# A nanobody on the helical face of a chemotaxis protein

The surface this nanobody covers is mostly helix, with a stretch of loop at one edge, and it mixes acidic and polar side chains with small hydrophobic patches. It belongs to our target, a chemotaxis protein from Phenylobacterium.

Target sequence: MRMAQVAALAPPVLAALAAETEHAGGLCARLEELVSRLTTNAQGEVRELALSEAQTLDVLTQHLDSLTSFMRGLSDQLTHARNVDTDALLAQVPLGDLASRLRAVLHDATLIPPPPDAESGDLDLF

Starting nanobody: QVQLQESGGGLVQAGGSLRLSCAASGNISITNSAGWYRQAPGKEREFVAAILSTGKTFYADSVKGRFTISRDNAKNTVYLQMNSLKPEDTAVYYCASLAKEYWGQGTQVTVSS

Co-folded model of the target and the binder:
């Protein structure tokens, strides 16, 4: 029973977190566009600083987009799929470094046995 | 381990062309921001060109119009096409990814007069 209740909460929580990271990604993309325009028109040390910040914002935007894609995909799988295929989700993540770190964490997590079910009357209750 | 690998350097006469490649492997993706930097003997490393994930490109003034940065996402590779080379372009050329978090080993470009 408790496991079934936890499983029912995970998809809407993941979808909400994906929406928040998507919103944050949109804000960063607006800043990246501004900084990129400043870089085009700047010179000297100001141009070098602006370029460095544009590169940083570009990476941050891709981190946020990758997290959004993964969490939304996982929410969809938990809603509709019998089995979760995180390798397929990670293959679609744009930022390869992030996908690799997530794969390592998720691989270690699958080696941890689930806690014992204290209520045996729920065929699908957890 | 080497995660960015430059190639395509060499000796060329002034006015010539070279194409540098930077292949990323393993966990490194160049689909985000990537760039080329160079360091001549006795000088500080300097910016040459960058390409953002959006495809926007930036160039140092000294190479604008002569150098072109591009990317092939399928091959996870960034290129630097260098035309109209000058002796002043002689340097070790480095590629970098993830806002300069990762660097290659460098490839020598020597332009003779």
């Amino acid at each position: 029973m408790r496991m079934a209740q936890v499983a029912a909460l995970a998809p809407p929580v993941l979808a909400a977190l994906a929406a928040e990271t998507e919103h944050a990604g949109g804000l960063c993309a607006r800043l990246e566009e501004l900084v990129s325009r400043l870089t085009t028109n700047a010179q000297g040390e100001v141009r070098e600083l602006a370029l460095s910040e544009a590169q940083t914002l570009d990476v941050l935007t891709q981190h946020l987009d990758s997290l959004t894609s993964f969490m939304r995909g996982l929410s969809d799988q938990l809603t509709h799929a019998r089995n979760v295929d995180t390798d397929a989700l990670l293959a679609q993540v744009p930022l390869g470094d992030l996908a690799s770190r997530l794969r390592a964490v998720l691989h270690d997590a699958t080696l941890i046995p689930p806690p014992p079910d204290a209520e045996s009357g729920d065929l699908d209750l957890f | 381990q080497v995660q960015l690998q430059e190639s395509g350097g060499g000796l060329v006469q002034a006015g010539g062309s070279l194409r540098l490649s930077c292949a990323a492997s393993g966990n490194i993706s160049i689909t985000n921001s990537a760039g080329w930097y160079r360091q001549a003997p006795g000088k500080e490393r300097e910016f040459v060109a960058a390409i953002l994930s959006t495809g926007k490109t930036f160039y140092a003034d000294s190479v604008k119009g002569r150098f072109t940065i591009s990317r092939d996402n399928a091959k996870n590779t960034v290129y630097l096409q260098m035309n109209s080379l000058k002796p002043e372009d002689t340097a070790v050329y480095y590629c970098a990814s993830l806002a300069k978090e990762y660097w290659g080993q460098g490839t020598q470009v020597t332009v003779s007069s």

No experiment stands behind these structures or binding outcomes; all are computed predictions. Numbering runs sequentially along each chain and follows no antibody scheme.

At the start, the binder's CDR2 loop lies across target E33, L51, D58 and Q62, CDR3 meets target Q55 and V59, and CDR1 reaches target D97. Every change is made in the binder, and each variant is compared with its parent, the best design so far.

## The polar patch around target D58

What happens to binding in the N32E variant?

Prediction: It likely goes down. In the parent, N32 of CDR1 only grazes target D58, Q62 and L95, and with glutamate there the binder has no reliable placement. A longer, negative side chain beside the target's D58 plausibly brings repulsion. N32 stays.

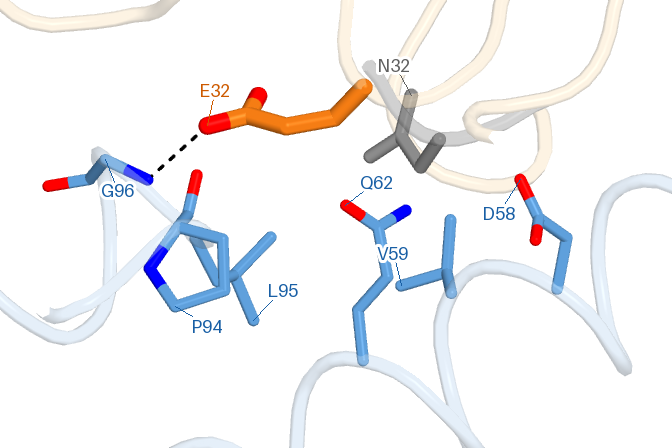
N32E near target D58, Q62 and L95, with the old side chain gray, the new one orange and target residues blue. The close-ups each come from a single predicted structure, whose polar contacts are dashed; the text counts only contacts that most of the models share.

If you try S53Y/F58Y/A99F, what outcome for binding would you anticipate?

Prediction: An improvement. In CDR2, Y53 keeps serine's backbone hydrogen bond to target D58 and gives up its side-chain bonds to D58 and Q62. In exchange, the ring lies against target T61, Q62, D65 and P94, and the tyrosine hydrogen-bonds to D65. Binder position 58 holds on to target T39 and L51 while trading S36 for A54, and position 99 in CDR3 moves from target Q55 to V59.

The pose shifts too: binder L52 gains target A54, while binder N27 and F47 leave target S100 and L51, respectively. The broad reach of Y53 is a tempting explanation, but the credit belongs to the changes together. This variant becomes the parent.

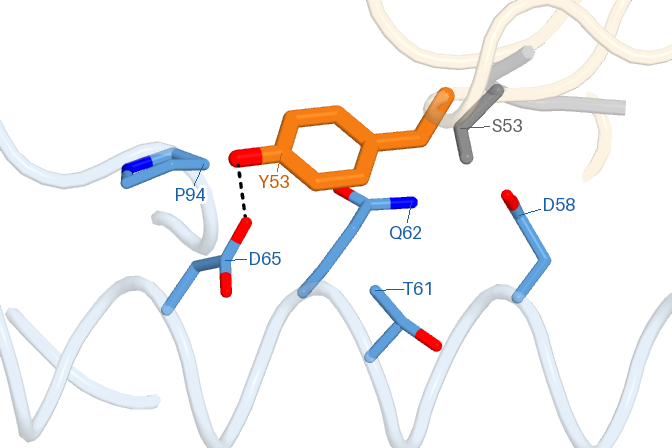
S53Y among target D58, T61, Q62, D65 and P94.

How is binding affected by T54S?

Prediction: Negatively. T54 in CDR2 brushes target E32, D58 and T61, and the serine variant finds no dependable pose. Such light contacts hardly explain the cost of a methyl group, though threonine's branching may help shape the loop. We keep T54.

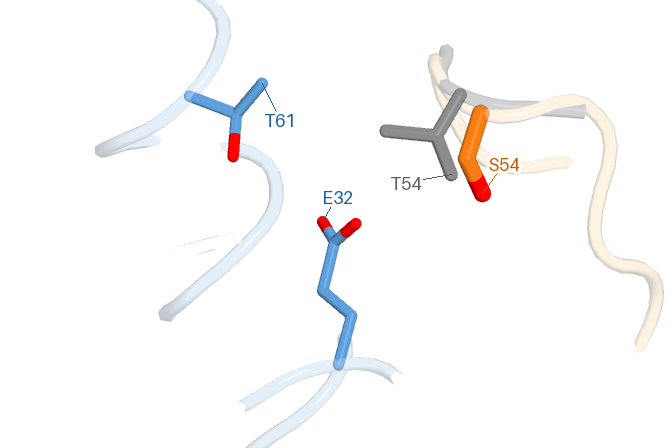
T54S beside target E32 and T61.

## The side chains of CDR3 and CDR2

What happens to binding with F99M?

Prediction: It likely stays put. The binder's F99 rests on target V59, and methionine keeps that contact while also reaching target Q55. A flexible hydrophobic chain apparently serves about as well as the ring. With no clear gain, the parent stands.

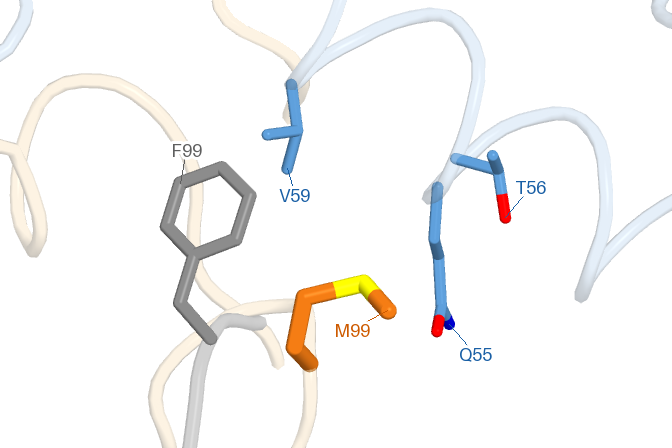
F99M near target Q55, T56 and V59, with the old binder laid onto the new pose.

What would you expect for binding from K56E?

Prediction: A steep decline. K56 in CDR2 leans on target E32 and forms a salt bridge with target E33. The variant cannot be placed with confidence, probably because it brings a negative charge up to these glutamates. Lysine stays.

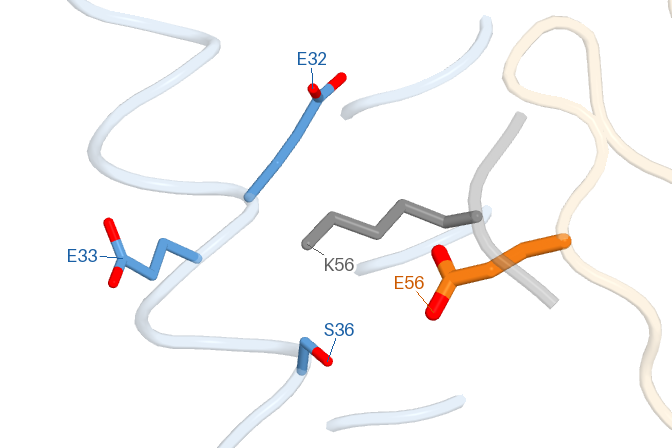
K56E facing target E32, E33 and S36.

How is binding affected by Y53R?

Prediction: Negatively, and by a lot. The parent's Y53 spreads over target T61, Q62, D65 and P94, whereas arginine yields no trustworthy pose. You might expect a positive charge to suit target D65, but it seems a poor substitute for a flat ring tipped with a hydroxyl. The change is dropped.

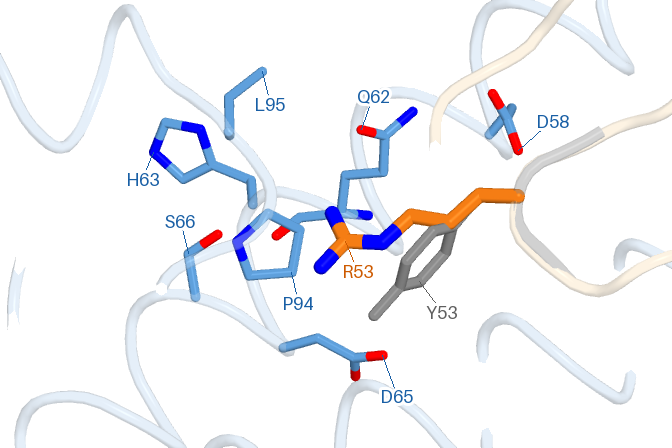
Y53R near target D58, Q62, D65 and P94, with the variant laid onto the earlier design's pose.

What happens to binding in the Y53N/F99Y/K100G variant?

Prediction: It likely falls sharply. In the parent, Y53 bonds to target D58 and D65, F99 touches target V59, and K100 in CDR3 has no lasting partner. No convincing complex emerges for the variant. Losing the ring at 53, adding a hydroxyl at 99 or loosening CDR3 with glycine could each contribute, and none is kept.

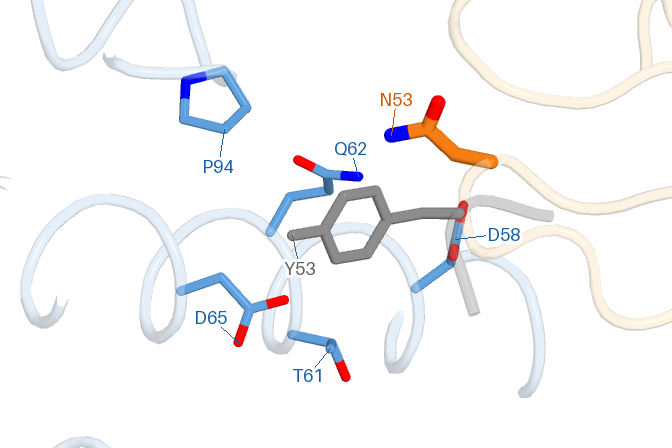
Y53N with target D58, T61, Q62, D65 and P94.

## CDR1, CDR2 and the region around target P94

If you try I28H, what do you anticipate for binding?

Prediction: An improvement. I28 in CDR1 makes no consistent target contact, while histidine just reaches target A91. Elsewhere, binder F99 gains a backbone hydrogen bond to target Q55. So faint a touch at A91 explains little, and the benefit may come indirectly from how the loops settle. H28 joins the parent.

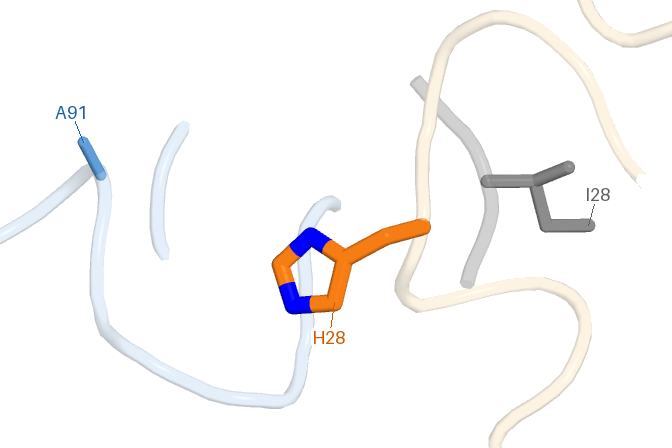
I28H near target A91, with the old binder laid onto the new pose.

How is binding affected by Y53N alone?

Prediction: Very negatively. Tyrosine covers target T61, Q62 and P94 and bonds to D65; with asparagine, the binder's placement becomes uncertain. Asparagine can form hydrogen bonds, but presumably lacks the reach and surface to do the same job. This change could by itself account for the earlier Y53N/F99Y/K100G result, though that does not clear its companions. Y53 stays.

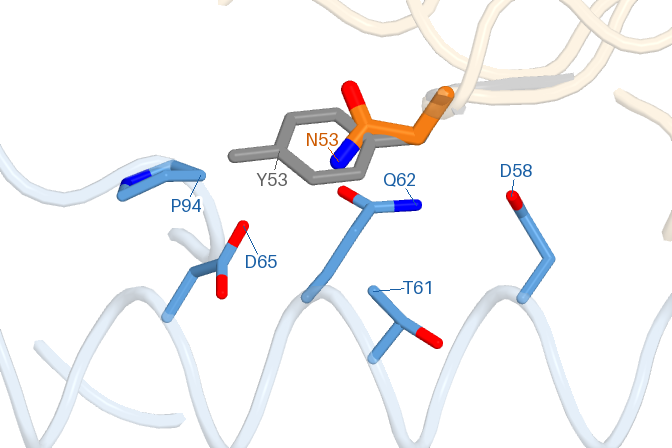
Y53N near target D58, Q62, D65 and P94, with the variant laid onto the earlier design's pose.

What happens to binding with S29F/Y53M/F99W?

Prediction: It likely drops a long way. In the parent, S29 of CDR1 skims target P94 and G96, Y53 reaches target D65, and F99 sits against target Q55 and V59. The variant has no credible pose. Extra bulk at 29 or 99 may crowd the interface, and methionine lacks tyrosine's ring and hydroxyl, but we cannot separate these effects. The parent stands.

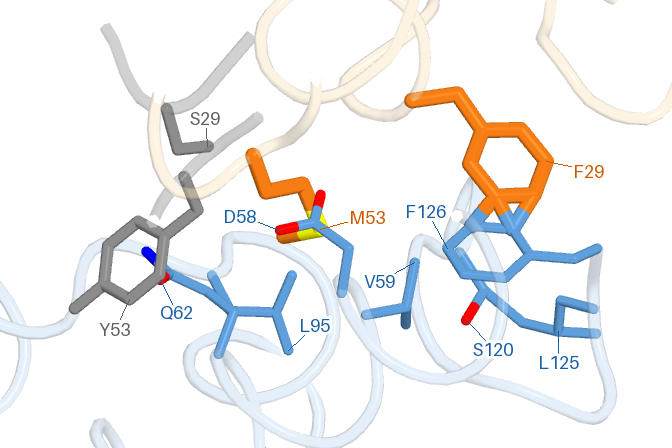
Y53M and S29F, with target residues including D58, V59, Q62, L95 and F126.

What outcome for binding would you expect from T31I?

Prediction: Essentially no change. Neither threonine nor isoleucine at this CDR1 position keeps in contact with the target, so the added hydrophobic surface probably has nothing to cover. We keep T31.

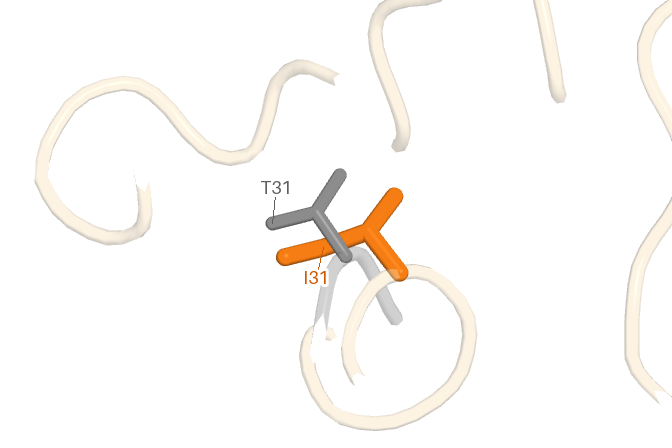
T31I, with no target residue close enough to be drawn.

How is binding affected by N32S/L52P/Y53F?

Prediction: It suffers greatly. In this parent, N32 hydrogen-bonds to target Q62 and the backbone of P94, L52 lies on target A54 and D58, and Y53 bonds to target D65. The variant settles into no reliable arrangement. Serine may be too short, proline may distort CDR2, and phenylalanine has no hydroxyl to offer. The loss cannot be pinned on any one of them, and all are discarded.

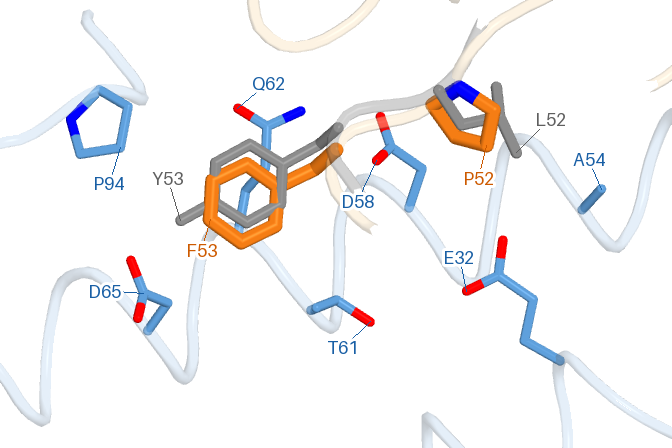
Y53F and L52P near target A54, D58, Q62, D65 and P94.

## The helical face from target E32 to D65

What happens to binding in the L52I/K56Y/L98P variant?

Prediction: It likely stays about level. Binder I52 keeps leucine's contact with target D58 but loses A54. Y56 replaces the salt bridge to target E33 with a hydrogen bond and lies along target E32, E33 and S36. In CDR3, P98 gives up leucine's contact with target Q55. As the pose shifts, binder Y59 gains a backbone hydrogen bond to target R47, and binder F99 loses its own to target Q55.

Gains and losses may cancel, and in this combination position 56 seems to manage without a positive charge. The parent is retained.

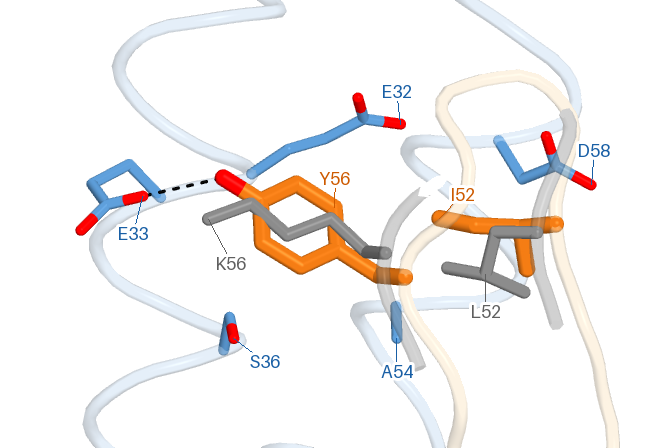
K56Y and L52I beside target E32, E33, S36, A54 and D58.

If you try F99H, what would you anticipate for binding?

Prediction: Little difference. Histidine remains against target V59 but loses phenylalanine's packing and backbone hydrogen bond with target Q55. Together with F99M, this suggests that the position accepts several fairly large side chains able to reach V59. F99 stays.

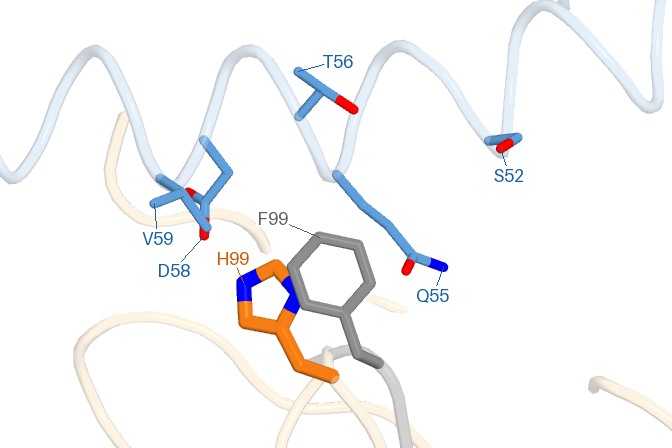
F99H near target Q55, T56 and V59.

How is binding affected by A50L?

Prediction: Positively, and by a wide margin. A50, at the start of CDR2, has no stable contact with the target, while leucine reaches target L51 and Q55. Binder Y58 also gains target S36, and binder F99 gains target T56. Leucine probably fills a space that alanine leaves open, burying hydrophobic surface against the target's own leucine. Here a single change earns the credit, and the variant becomes the parent.

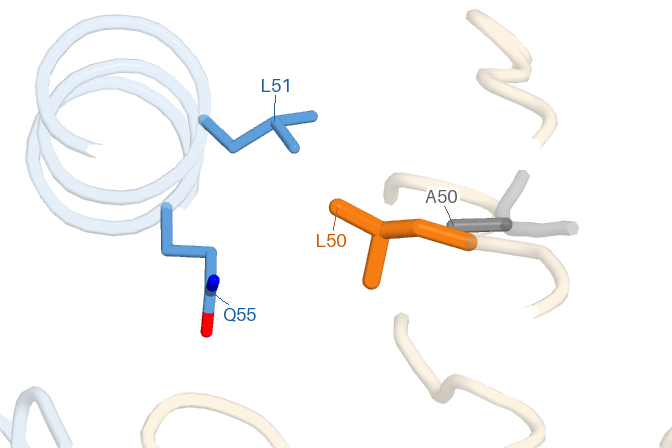
A50L beside target L51 and Q55.

What happens to binding with Y53R/K56D/E101D?

Prediction: It likely goes far down. The parent's Y53 spans target T61 to D65, its K56 now hydrogen-bonds to target S36, and its E101 in CDR3 has no regular partner. The variant's pose is unresolved. Y53R already fares badly alone, and aspartate at 56 repeats the charge reversal of K56E, so both are suspects. The effect of E101D is unknown, and the parent stands.

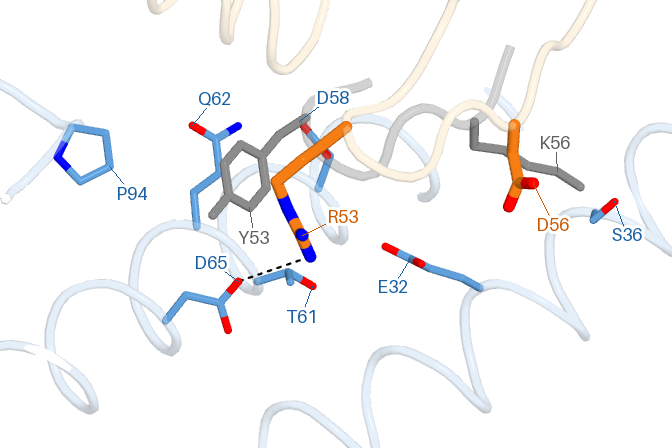
Y53R and K56D among target E32, S36, D58, Q62 and D65.

What would you expect for binding from Y58M/K100L/E101Q?

Prediction: A decline. Binder M58 retains tyrosine's contacts with target T39, L51 and A54 but loses S36, and binder L52 slips off target A54. Binder positions 100 and 101 make no persistent contact before or after. The narrower side chain at 58 may be responsible, although an indirect effect through CDR3 remains possible. None of these changes is carried forward.

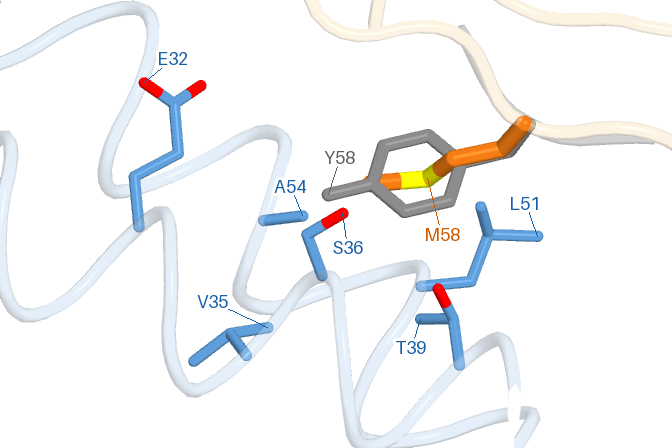
Y58M near target S36, T39, L51 and A54.

How is binding affected by S33H/Y53Q/L98N?

Prediction: Strongly for the worse. In the parent, S33 of CDR1 hydrogen-bonds to target D58 and Q62, Y53 covers the neighbouring patch, and L98 rests on target Q55 and D58. The variant gives no dependable complex. Histidine may be too bulky, glutamine lacks the ring, and asparagine replaces a hydrophobic side chain with a polar one, but their shares are unknown. The parent is kept.

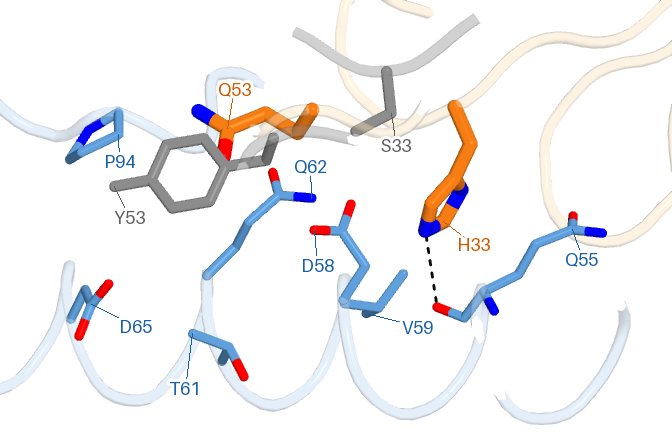
Y53Q and S33H near target Q55, D58, Q62, D65 and P94.

## The whole interface

The best design carries I28H/A50L/S53Y/F58Y/A99F and is predicted to bind far better than the starting nanobody, with moderate confidence in its modelled interface.

Final nanobody: QVQLQESGGGLVQAGGSLRLSCAASGNHSITNSAGWYRQAPGKEREFVALILYTGKTYYADSVKGRFTISRDNAKNTVYLQMNSLKPEDTAVYYCASLFKEYWGQGTQVTVSS

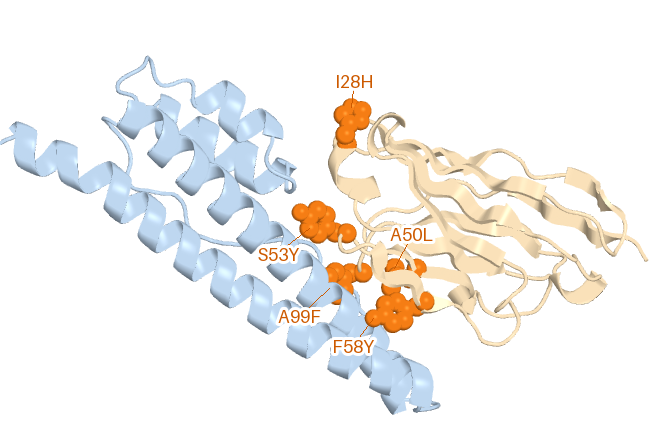
The whole final complex, with the target pale blue, the binder pale orange and side chains that differ from the start as orange spheres.

So what does this target want from a binder? The predictions favor an interface carried by CDR2, with leucine at 50 against target L51 and Q55, and tyrosine at 53 lying over target T61, Q62 and P94 while bonding to D65. Single changes support both choices, as they do threonine over serine at 54, beside target E32. Tyrosine at 58, across target S36, T39, L51 and A54, is supported only in combinations.

In the binder's other loops, the predictions favor histidine over isoleucine at 28 and accept phenylalanine, methionine or histidine at 99. The small polar N32 and S33 supply hydrogen bonds around target Q62, while binder L52 and L98 pack against target D58.

They weigh against acidic side chains at binder positions 32 and 56, which face the target's own carboxylates; lysine suits 56, and tyrosine appears tolerable there. Above all, they favor keeping Y53, since every variant that replaces it, alone or with other changes, is predicted to bind far worse.